A nanobody against a bacterial ParE-like toxin domain

A strand glutamate stands out as the lone acidic residue at this site on a bacterial ParE-like toxin domain-containing protein, among basic, polar and hydrophobic side chains. All structures and binding effects described here come from computational prediction, not from experiment.

Target sequence: MIGKTHRRFWKAFEKLPVPIQNLAREKYALWKRDPFHPSLRFEERRNGICVVRIGTGYRAIGSREGDIIVWFWIGTHEEYNRFRF

Starting nanobody: EVQLVESGGGVVQPGGSLRLSCAASGFTDDFSIWYWYRQAAGIERELIASIIDDDITNYADSVKGRFTISRDNSENTMYLQMNSLRAEDTGLYYCVKKDFLEIGGVVFLGPDHWGQGTLVTVSS

The two are predicted to dock like this:
């Protein structure tokens, strides 16, 4: 499983507090090594939408395209709860 | 209201080429995931190509190396260049766009939008 990050992901990432930016980098490195590590709570939703947990307060969203997941959004858990999948 | 209109389908001999277009209107977002699906008679729809914005592409093994998906950065138009066509490529080709709606600062995942399809027939 290959991960890529879209420009839209980095636009959202830049708005995060620096500690959360650092945690997101750590979780992305972990996802690349072991995408099913329990701490990630990696989940595939409908239509190829994928979600991981970034600590207790943040989530990242990606889209699965074959063997590639393109991460396109990151933000607070509250913002994530506004998505409708 | 979002509309997708496919064009460029037709009848072509094996080994020939076609270029499909998908024109979109009514979109307000700046993020896009686009797909080409095809459907042969009696078979489920097959995802054959996808593009995210203008630079991340993916292809089904059945078309890899023969088909090229592309998108104009300045236009709401997606293309599928189909080369070295085979009888097995015959089918109805659909343009699909995944939508993300932003209302009052809140992002919603909208439904996928589907075109009506354009018919490609590869026959000797």
């Amino acid at each position: 499983m290959i991960g890529k990050t879209h420009r839209r992901f980095w636009k959202a990432f830049e708005k995060l507090p620096v500690p959360i930016q650092n945690l997101a980098r750590e979780k992305y490195a972990l996802w690349k090594r072991d995408p099913f590590h329990p701490s990630l709570r990696f989940e595939e939703r409908r239509n190829g939408i994928c979600v991981v947990r970034i600590g207790t307060g943040y989530r990242a969203i990606g889209s699965r395209e074959g063997d590639i997941i393109v991460w396109f959004w990151i933000g607070t858990h509250e913002e994530y709860n506004r998505f409708r999948f | 209201e979002v509309q997708l209109v496919e064009s460029g389908g037709g009848v072509v001999q094996p080994g020939g080429s076609l270029r499909l277009s998908c024109a979109a209107s009514g979109f307000t977002d700046d993020f896009s995931i686009w797909y080409w699906y095809r459907q042969a008679a009696g078979i489920e729809r097959e995802l054959i190509a996808s593009i995210i914005d203008d630079d991340i592409t993916n292809y089904a093994d059945s078309v890899k190396g023969r088909f090229t998906i592309s998108r104009d950065n300045s236009e709401n138009t997606m293309y599928l260049q189909m080369n070295s066509l085979r009888a097995e490529d015959t089918g109805l080709y659909y343009c699909v766009k995944k939508d993300f709606l932003e209302i009052g600062g809140v992002v919603f995942l909208g439904p996928d939008h589907w075109g009506q399809g354009t018919l490609v027939t590869v026959s000797s």

Numbering is sequential along each chain and follows no antibody scheme. In the starting model, the binder's CDR1 and CDR2 loops meet that glutamate, target Glu65, and the stretch from target His6 to Arg8, while CDR3 lies along the target's tail, Arg82 to Phe85. Every replacement is in the binder, and each mutant is built on and compared with the incumbent, the best design so far.

Changing Val-adjacent Leu109 to Val in CDR3 is predicted to strengthen binding. Leucine rests against target Phe85, whereas valine meets both Ile49 and Phe85 and pairs its backbone with that of target Arg84. A shorter, beta-branched residue plausibly favors an extended chain beside the target's tail. This mutant becomes the incumbent.

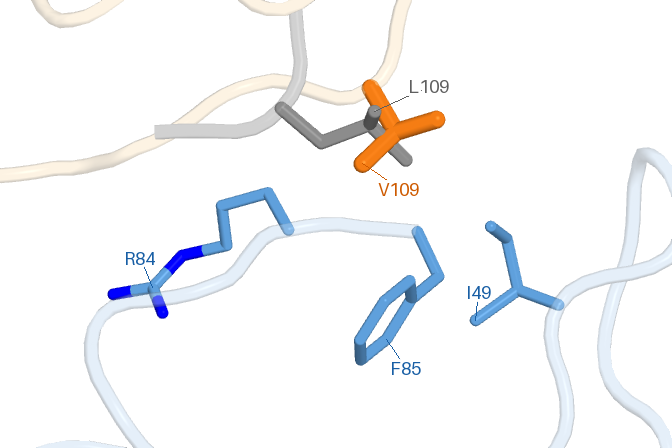
Leu109 to Val, with the old side chain gray, the new one orange, and target Ile49, Arg84 and Phe85 blue. These views use one predicted model apiece and draw its polar contacts as dashes; the description keeps to bonds found in a majority of the models.

With Val107 to Leu, also in CDR3, computed binding goes down. Valine leans on target Phe83 while its backbone hydrogen bonds to the backbones of target Arg82 and Arg84. The mutant cannot be placed reliably, so it is only an inference that losing the beta branch unsettles this pairing. Valine stays.

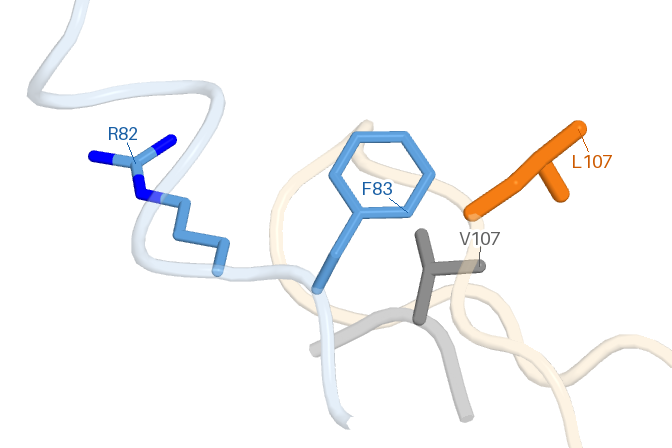
Val107 to Leu, laid onto the earlier design's pose, with target Arg82 and Phe83.

Ser50 to His in CDR2, together with Val106 to Gln in CDR3, reduces predicted binding. In the incumbent, the serine hydrogen bonds to target Glu65 and the valine grazes target Arg82 and Arg84. The new arrangement is uncertain, and neither replacement can be blamed separately. Both are dropped.

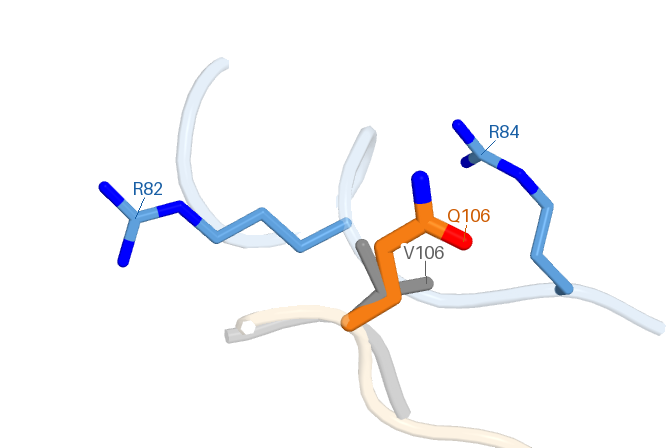
Val106 to Gln beside target Arg82 and Arg84.

Combining Asp30 to Gln, Ser50 to Asn and Val109 to Ala, one in each CDR, is predicted to weaken binding greatly. Asp30 only brushes target Arg8, Ser50 bonds to target Glu65, and Val109 nestles against target Ile49 and Phe85. Alanine may leave that hydrophobic patch underfilled, but the mutant yields no dependable structure to check this against. The incumbent stands.

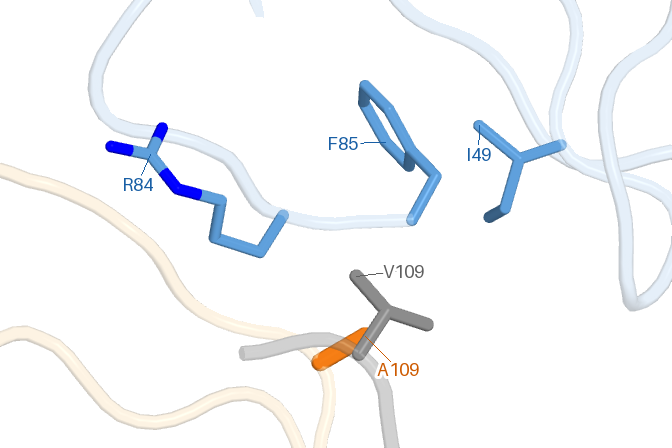
Val109 to Ala, laid onto the earlier design's pose, with target Ile49, Arg84 and Phe85.

For Val106 to Ile with Val107 to Thr, predicted binding is improved. The larger isoleucine settles against target Arg82 and Arg84, whose side chains offer nonpolar stems that valine scarcely reaches. Threonine, beta-branched like valine, preserves the backbone pairing and the contact with target Phe83. The visible gain in CDR3 is at position 106, although neither replacement is tested alone. Both are carried forward.

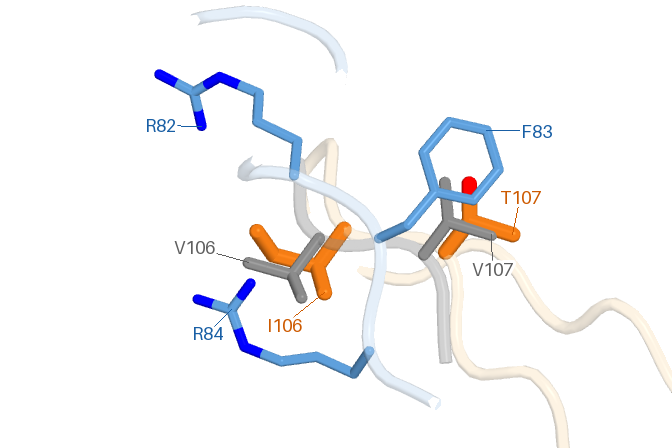
Val106 to Ile and Val107 to Thr with target Arg82, Phe83 and Arg84.

A mutant carrying Asp53 to Arg, Ile106 to Thr, Phe108 to Tyr and Asp112 to Lys sends computed binding sharply down. Beforehand, Asp53 in CDR2 touches target His6, Ile106 and Phe108 lie against target Arg84, and Asp112 skims target Asn47. An arginine near target Arg7 and Arg8 could be repelled, and threonine offers less nonpolar surface than isoleucine. Without a trustworthy pose these remain guesses, and the set is discarded.

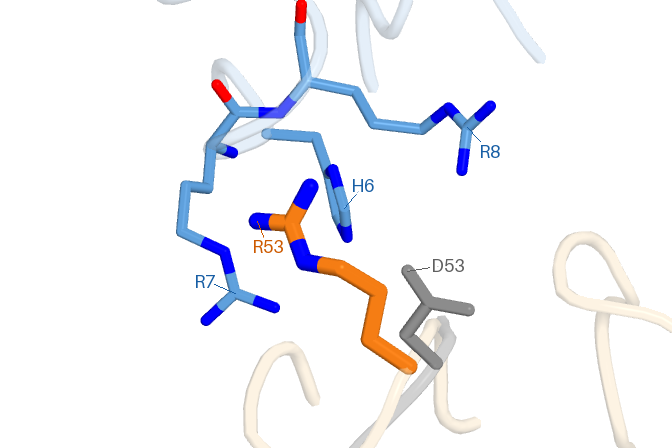
Asp53 to Arg, laid onto the earlier design's pose, with target His6, Arg7 and Arg8.

Phe31 to Ile, alone in CDR1, is predicted to weaken binding. The phenylalanine ring spans target His6, Arg8 and Phe72, all of which have flat groups suited to an aromatic partner. Isoleucine probably covers them less well, although its placement is unresolved. Phenylalanine is retained.

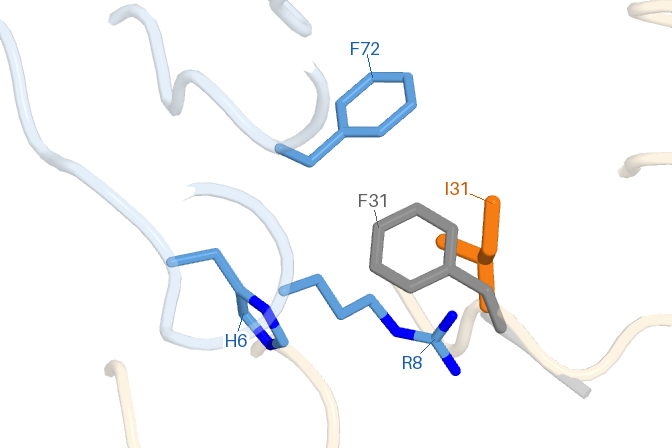
Phe31 to Ile with target His6, Arg8 and Phe72.

When Asp53 to Ser and Asp55 to Trp in CDR2 accompany Phe100 to Trp in CDR3, predicted binding is greatly reduced. The aspartates sit by target His6, with Asp55 also near Arg7, and binder Phe100 contacts target Phe72. Removing negative charge beside a basic stretch while adding bulky rings may be costly, but no clear pose emerges to separate these effects. None is kept.

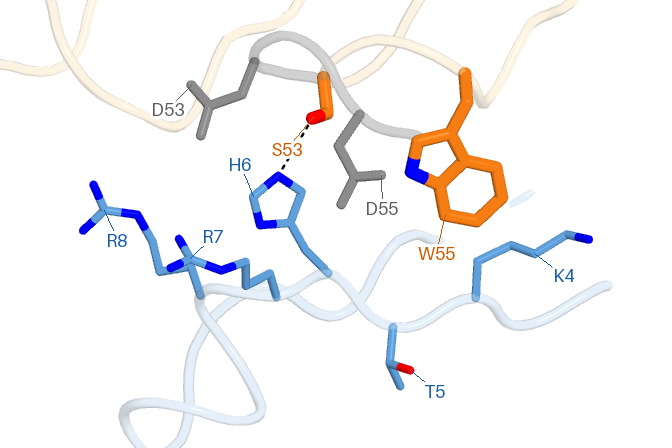
Asp53 to Ser and Asp55 to Trp alongside target Lys4 through Arg8.

Pairing Phe31 to Ile with Gly110 to Ser in CDR3 lowers computed binding. Here isoleucine keeps target Arg8 and Phe72 but loses His6, supporting the idea that the ring's breadth matters. Ser110 makes a backbone hydrogen bond to target Asn47, which glycine hardly contacts. Elsewhere, binder Tyr37 gains a bond to target Glu65 as binder Ser50 loses its own. The incumbent remains.

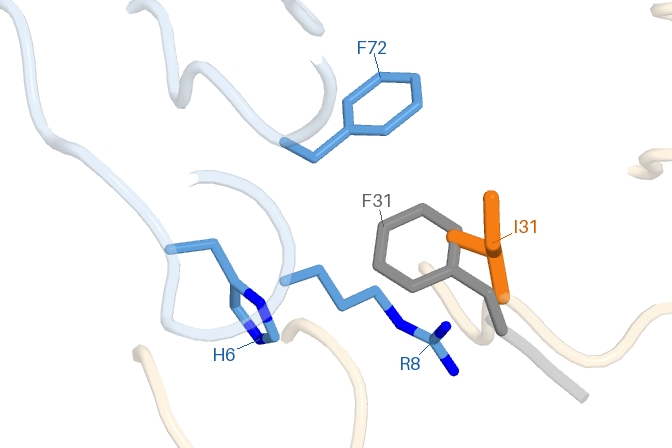
Phe31 to Ile among target His6, Arg8 and Phe72.

Asn58 to Tyr in CDR2, with Lys98 to Arg and Thr107 to Pro in CDR3, is predicted to weaken binding. Tyrosine extends the contact with target Ile68 to Glu65 and Gly66. Arginine keeps lysine's bond to the backbone of target Asn47 but not that to its side chain. Proline, which has no amide hydrogen, gives up the backbone pairing with target Arg82 and Arg84 while adding contact with Phe72 and Trp73. The lost bonds may outweigh the added surface, and the mutant is set aside.

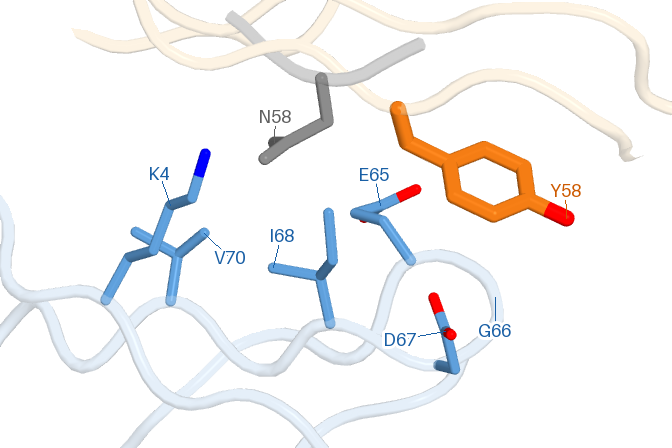
Asn58 to Tyr with target Lys4, Glu65, Gly66, Asp67, Ile68 and Val70.

With Asp30 to Gln, Ser50 to His and Ile52 to Gln, computed binding goes up. In CDR2, Gln52 retains isoleucine's contacts with target His6 and Val70 and adds a hydrogen bond to the backbone of target Thr5. His50 trades serine's bond to target Glu65 for contact with Ile68, and binder Tyr37 in the framework takes over from binder Tyr35 in bonding to the glutamate. Gln30 forfeits a salt bridge to target Arg8. All three enter the incumbent, including a histidine that was rejected earlier in different company.

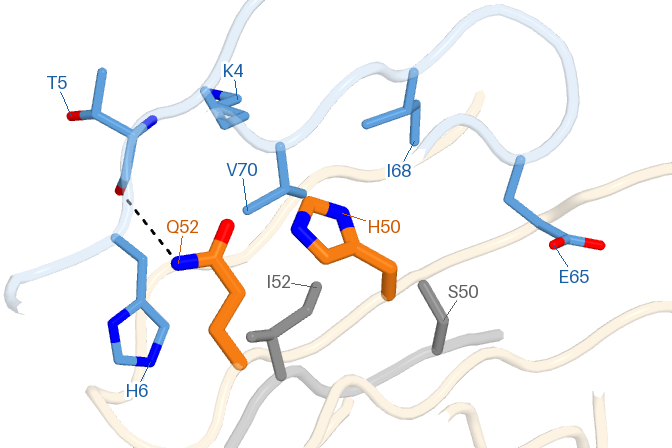
Ile52 to Gln and Ser50 to His with target Lys4, Thr5, His6, Glu65, Ile68 and Val70.

The combination of Gln30 to Asp, Phe108 to Tyr, Gly110 to Ser and Asp112 to Asn improves predicted binding. Asp112 holds a negative charge close to target Glu65, whereas the similarly shaped, neutral asparagine hydrogen bonds to it. The other positions change little: Asp30 finds no lasting partner, Tyr108 stays against target Arg84, and Ser110 remains at the fringe of target Asn47. Relief of repulsion is the likeliest explanation, though it is not isolated. All four are carried forward.

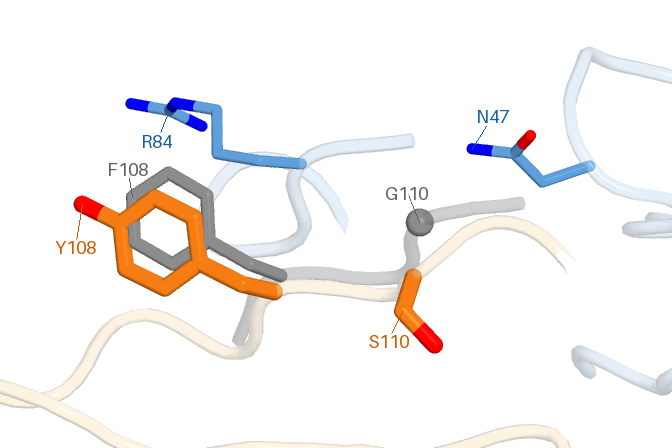
Phe108 to Tyr and Gly110 to Ser with target Asn47 and Arg84.

The single replacement Gln52 to Ile is predicted to weaken binding greatly. Isoleucine still lies against target His6 and Val70, but its side chain cannot bond to the backbone of target Thr5. Nearby, binder Asp54 loses its bond to the backbone of target Arg7. Glutamine therefore matters in this background, perhaps because its amide holds CDR2 in register, and it stays.

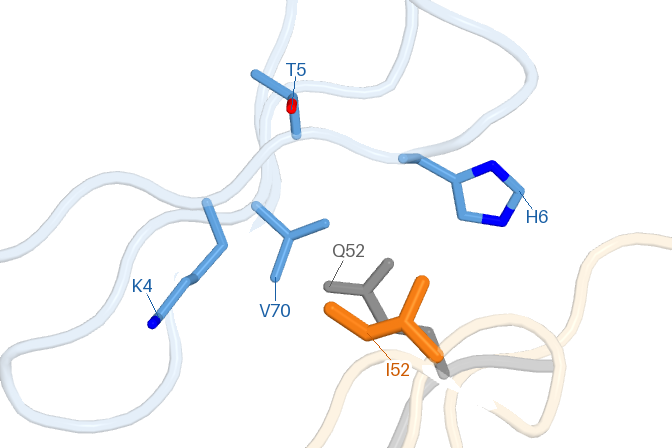
Gln52 to Ile with target Lys4, Thr5, His6 and Val70.

When Gln52 to Ile comes with Ile106 to Val and Tyr108 to Phe, computed binding again falls steeply. Both CDR3 positions keep their contact with target Arg84, but the bond to target Thr5 disappears and binder His50 leaves target Ile68 and Val70. A new salt bridge from binder Asp53 to target Arg7 does not compensate. Losing the glutamine could alone account for the result, and the incumbent holds.

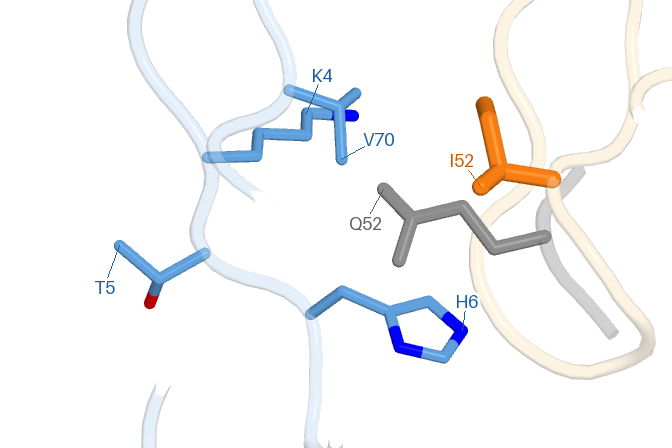
Gln52 to Ile beside target Lys4, Thr5, His6 and Val70.

Phe31 to His and Ile33 to Asn in CDR1, plus Glu102 to Met and Ser110 to Asp in CDR3, leave predicted binding much reduced. The first two make residues more polar where they face target Phe72 and Val70, respectively. Methionine cannot sustain the salt bridge from Glu102 to target Arg8, and aspartate introduces charge near target Asn47. Any of these could contribute, since the mutant's position on the target is undetermined. It is not adopted.

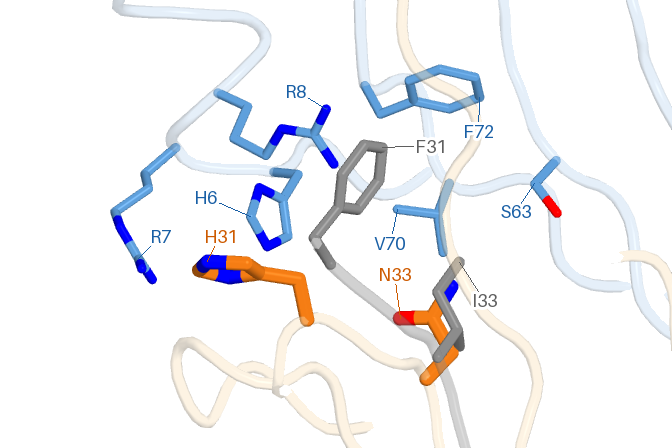
Phe31 to His and Ile33 to Asn with target His6, Arg7, Arg8, Ser63, Val70 and Phe72.

Asp54 to Glu in CDR2 is predicted to weaken binding severely. Aspartate fits against target His6 and Arg7 and hydrogen bonds to the Arg7 backbone. Glutamate has the same charge but makes no stable contact, and neighboring binder Asp53 and Ile56 lose interactions with target His6 and Lys4, respectively. The extra methylene apparently spoils a close fit, so aspartate is kept.

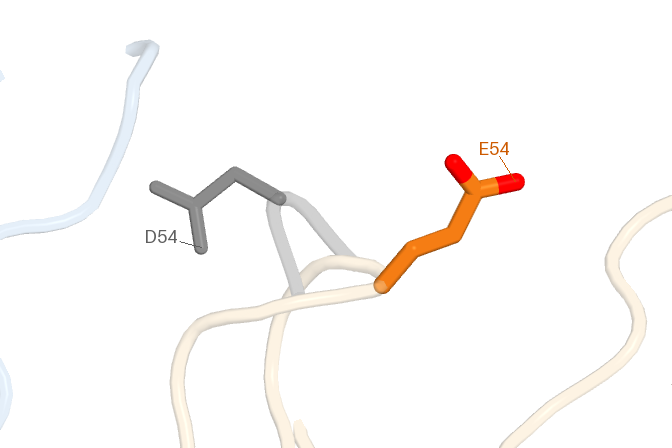
Asp54 to Glu, with the old binder laid onto the new pose and no target residue near enough to be drawn.

With Phe31 to Met, Gln52 to Ile and Thr107 to Ile, computed binding drops a long way. Methionine maintains contact with target His6, Arg8 and Phe72, and beta-branched Ile107 preserves the pairing with the target's tail. The bond to target Thr5 is lost, however, as is the hold of binder Asp54 on target His6 and Arg7. This resembles Gln52 to Ile alone and says little about the other two replacements. None is retained.

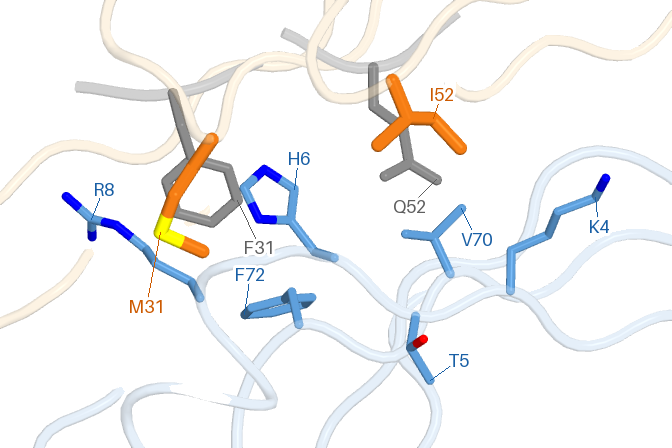
Gln52 to Ile and Phe31 to Met with target Lys4, Thr5, His6, Arg8, Val70 and Phe72.

The best design overall is the incumbent left by the twelfth mutant, and its predicted binding is greatly improved over the start, with a confidently modelled interface. It carries Ser50 to His, Ile52 to Gln, Val106 to Ile, Val107 to Thr, Phe108 to Tyr, Leu109 to Val, Gly110 to Ser and Asp112 to Asn.

Final nanobody: EVQLVESGGGVVQPGGSLRLSCAASGFTDDFSIWYWYRQAAGIERELIAHIQDDDITNYADSVKGRFTISRDNSENTMYLQMNSLRAEDTGLYYCVKKDFLEIGGITYVSPNHWGQGTLVTVSS

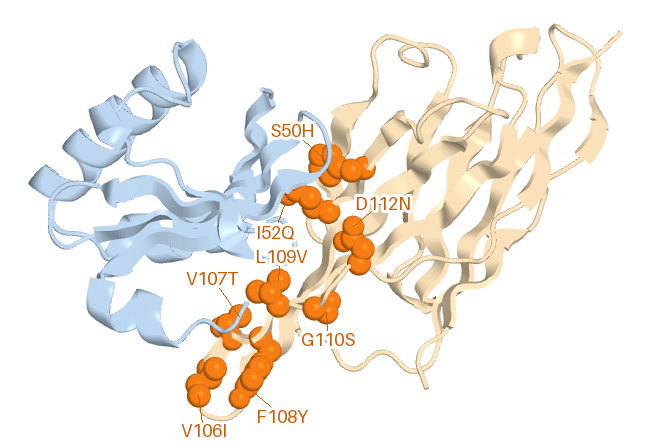
The whole final complex, with the target pale blue, the binder pale orange and side chains that differ from the start as orange spheres.

The predictions favor a binder that hydrogen bonds to this target's backbone at both ends of its chain. Near the target's N terminus, the best-supported choices are glutamine at binder position 52, reaching target Thr5, and the short aspartate at 54, reaching target Arg7, with phenylalanine at 31 covering target His6, Arg8 and Phe72. Along the target's tail, they favor beta-branched residues at binder positions 107 and 109, where threonine and valine combine backbone pairing with contact to target Phe83 and Phe85.

With less certainty, because the evidence comes from combined replacements, the predictions also favor isoleucine at binder positions 33 and 106, an acid at 102 facing target Arg8, and a neutral hydrogen bond donor at 112 facing target Glu65. They argue against leucine at 107 or 109, isoleucine at 31 or 52 and glutamate at 54, and more tentatively against proline at 107, a negative charge beside target Glu65 or a positive one beside target Arg7 and Arg8.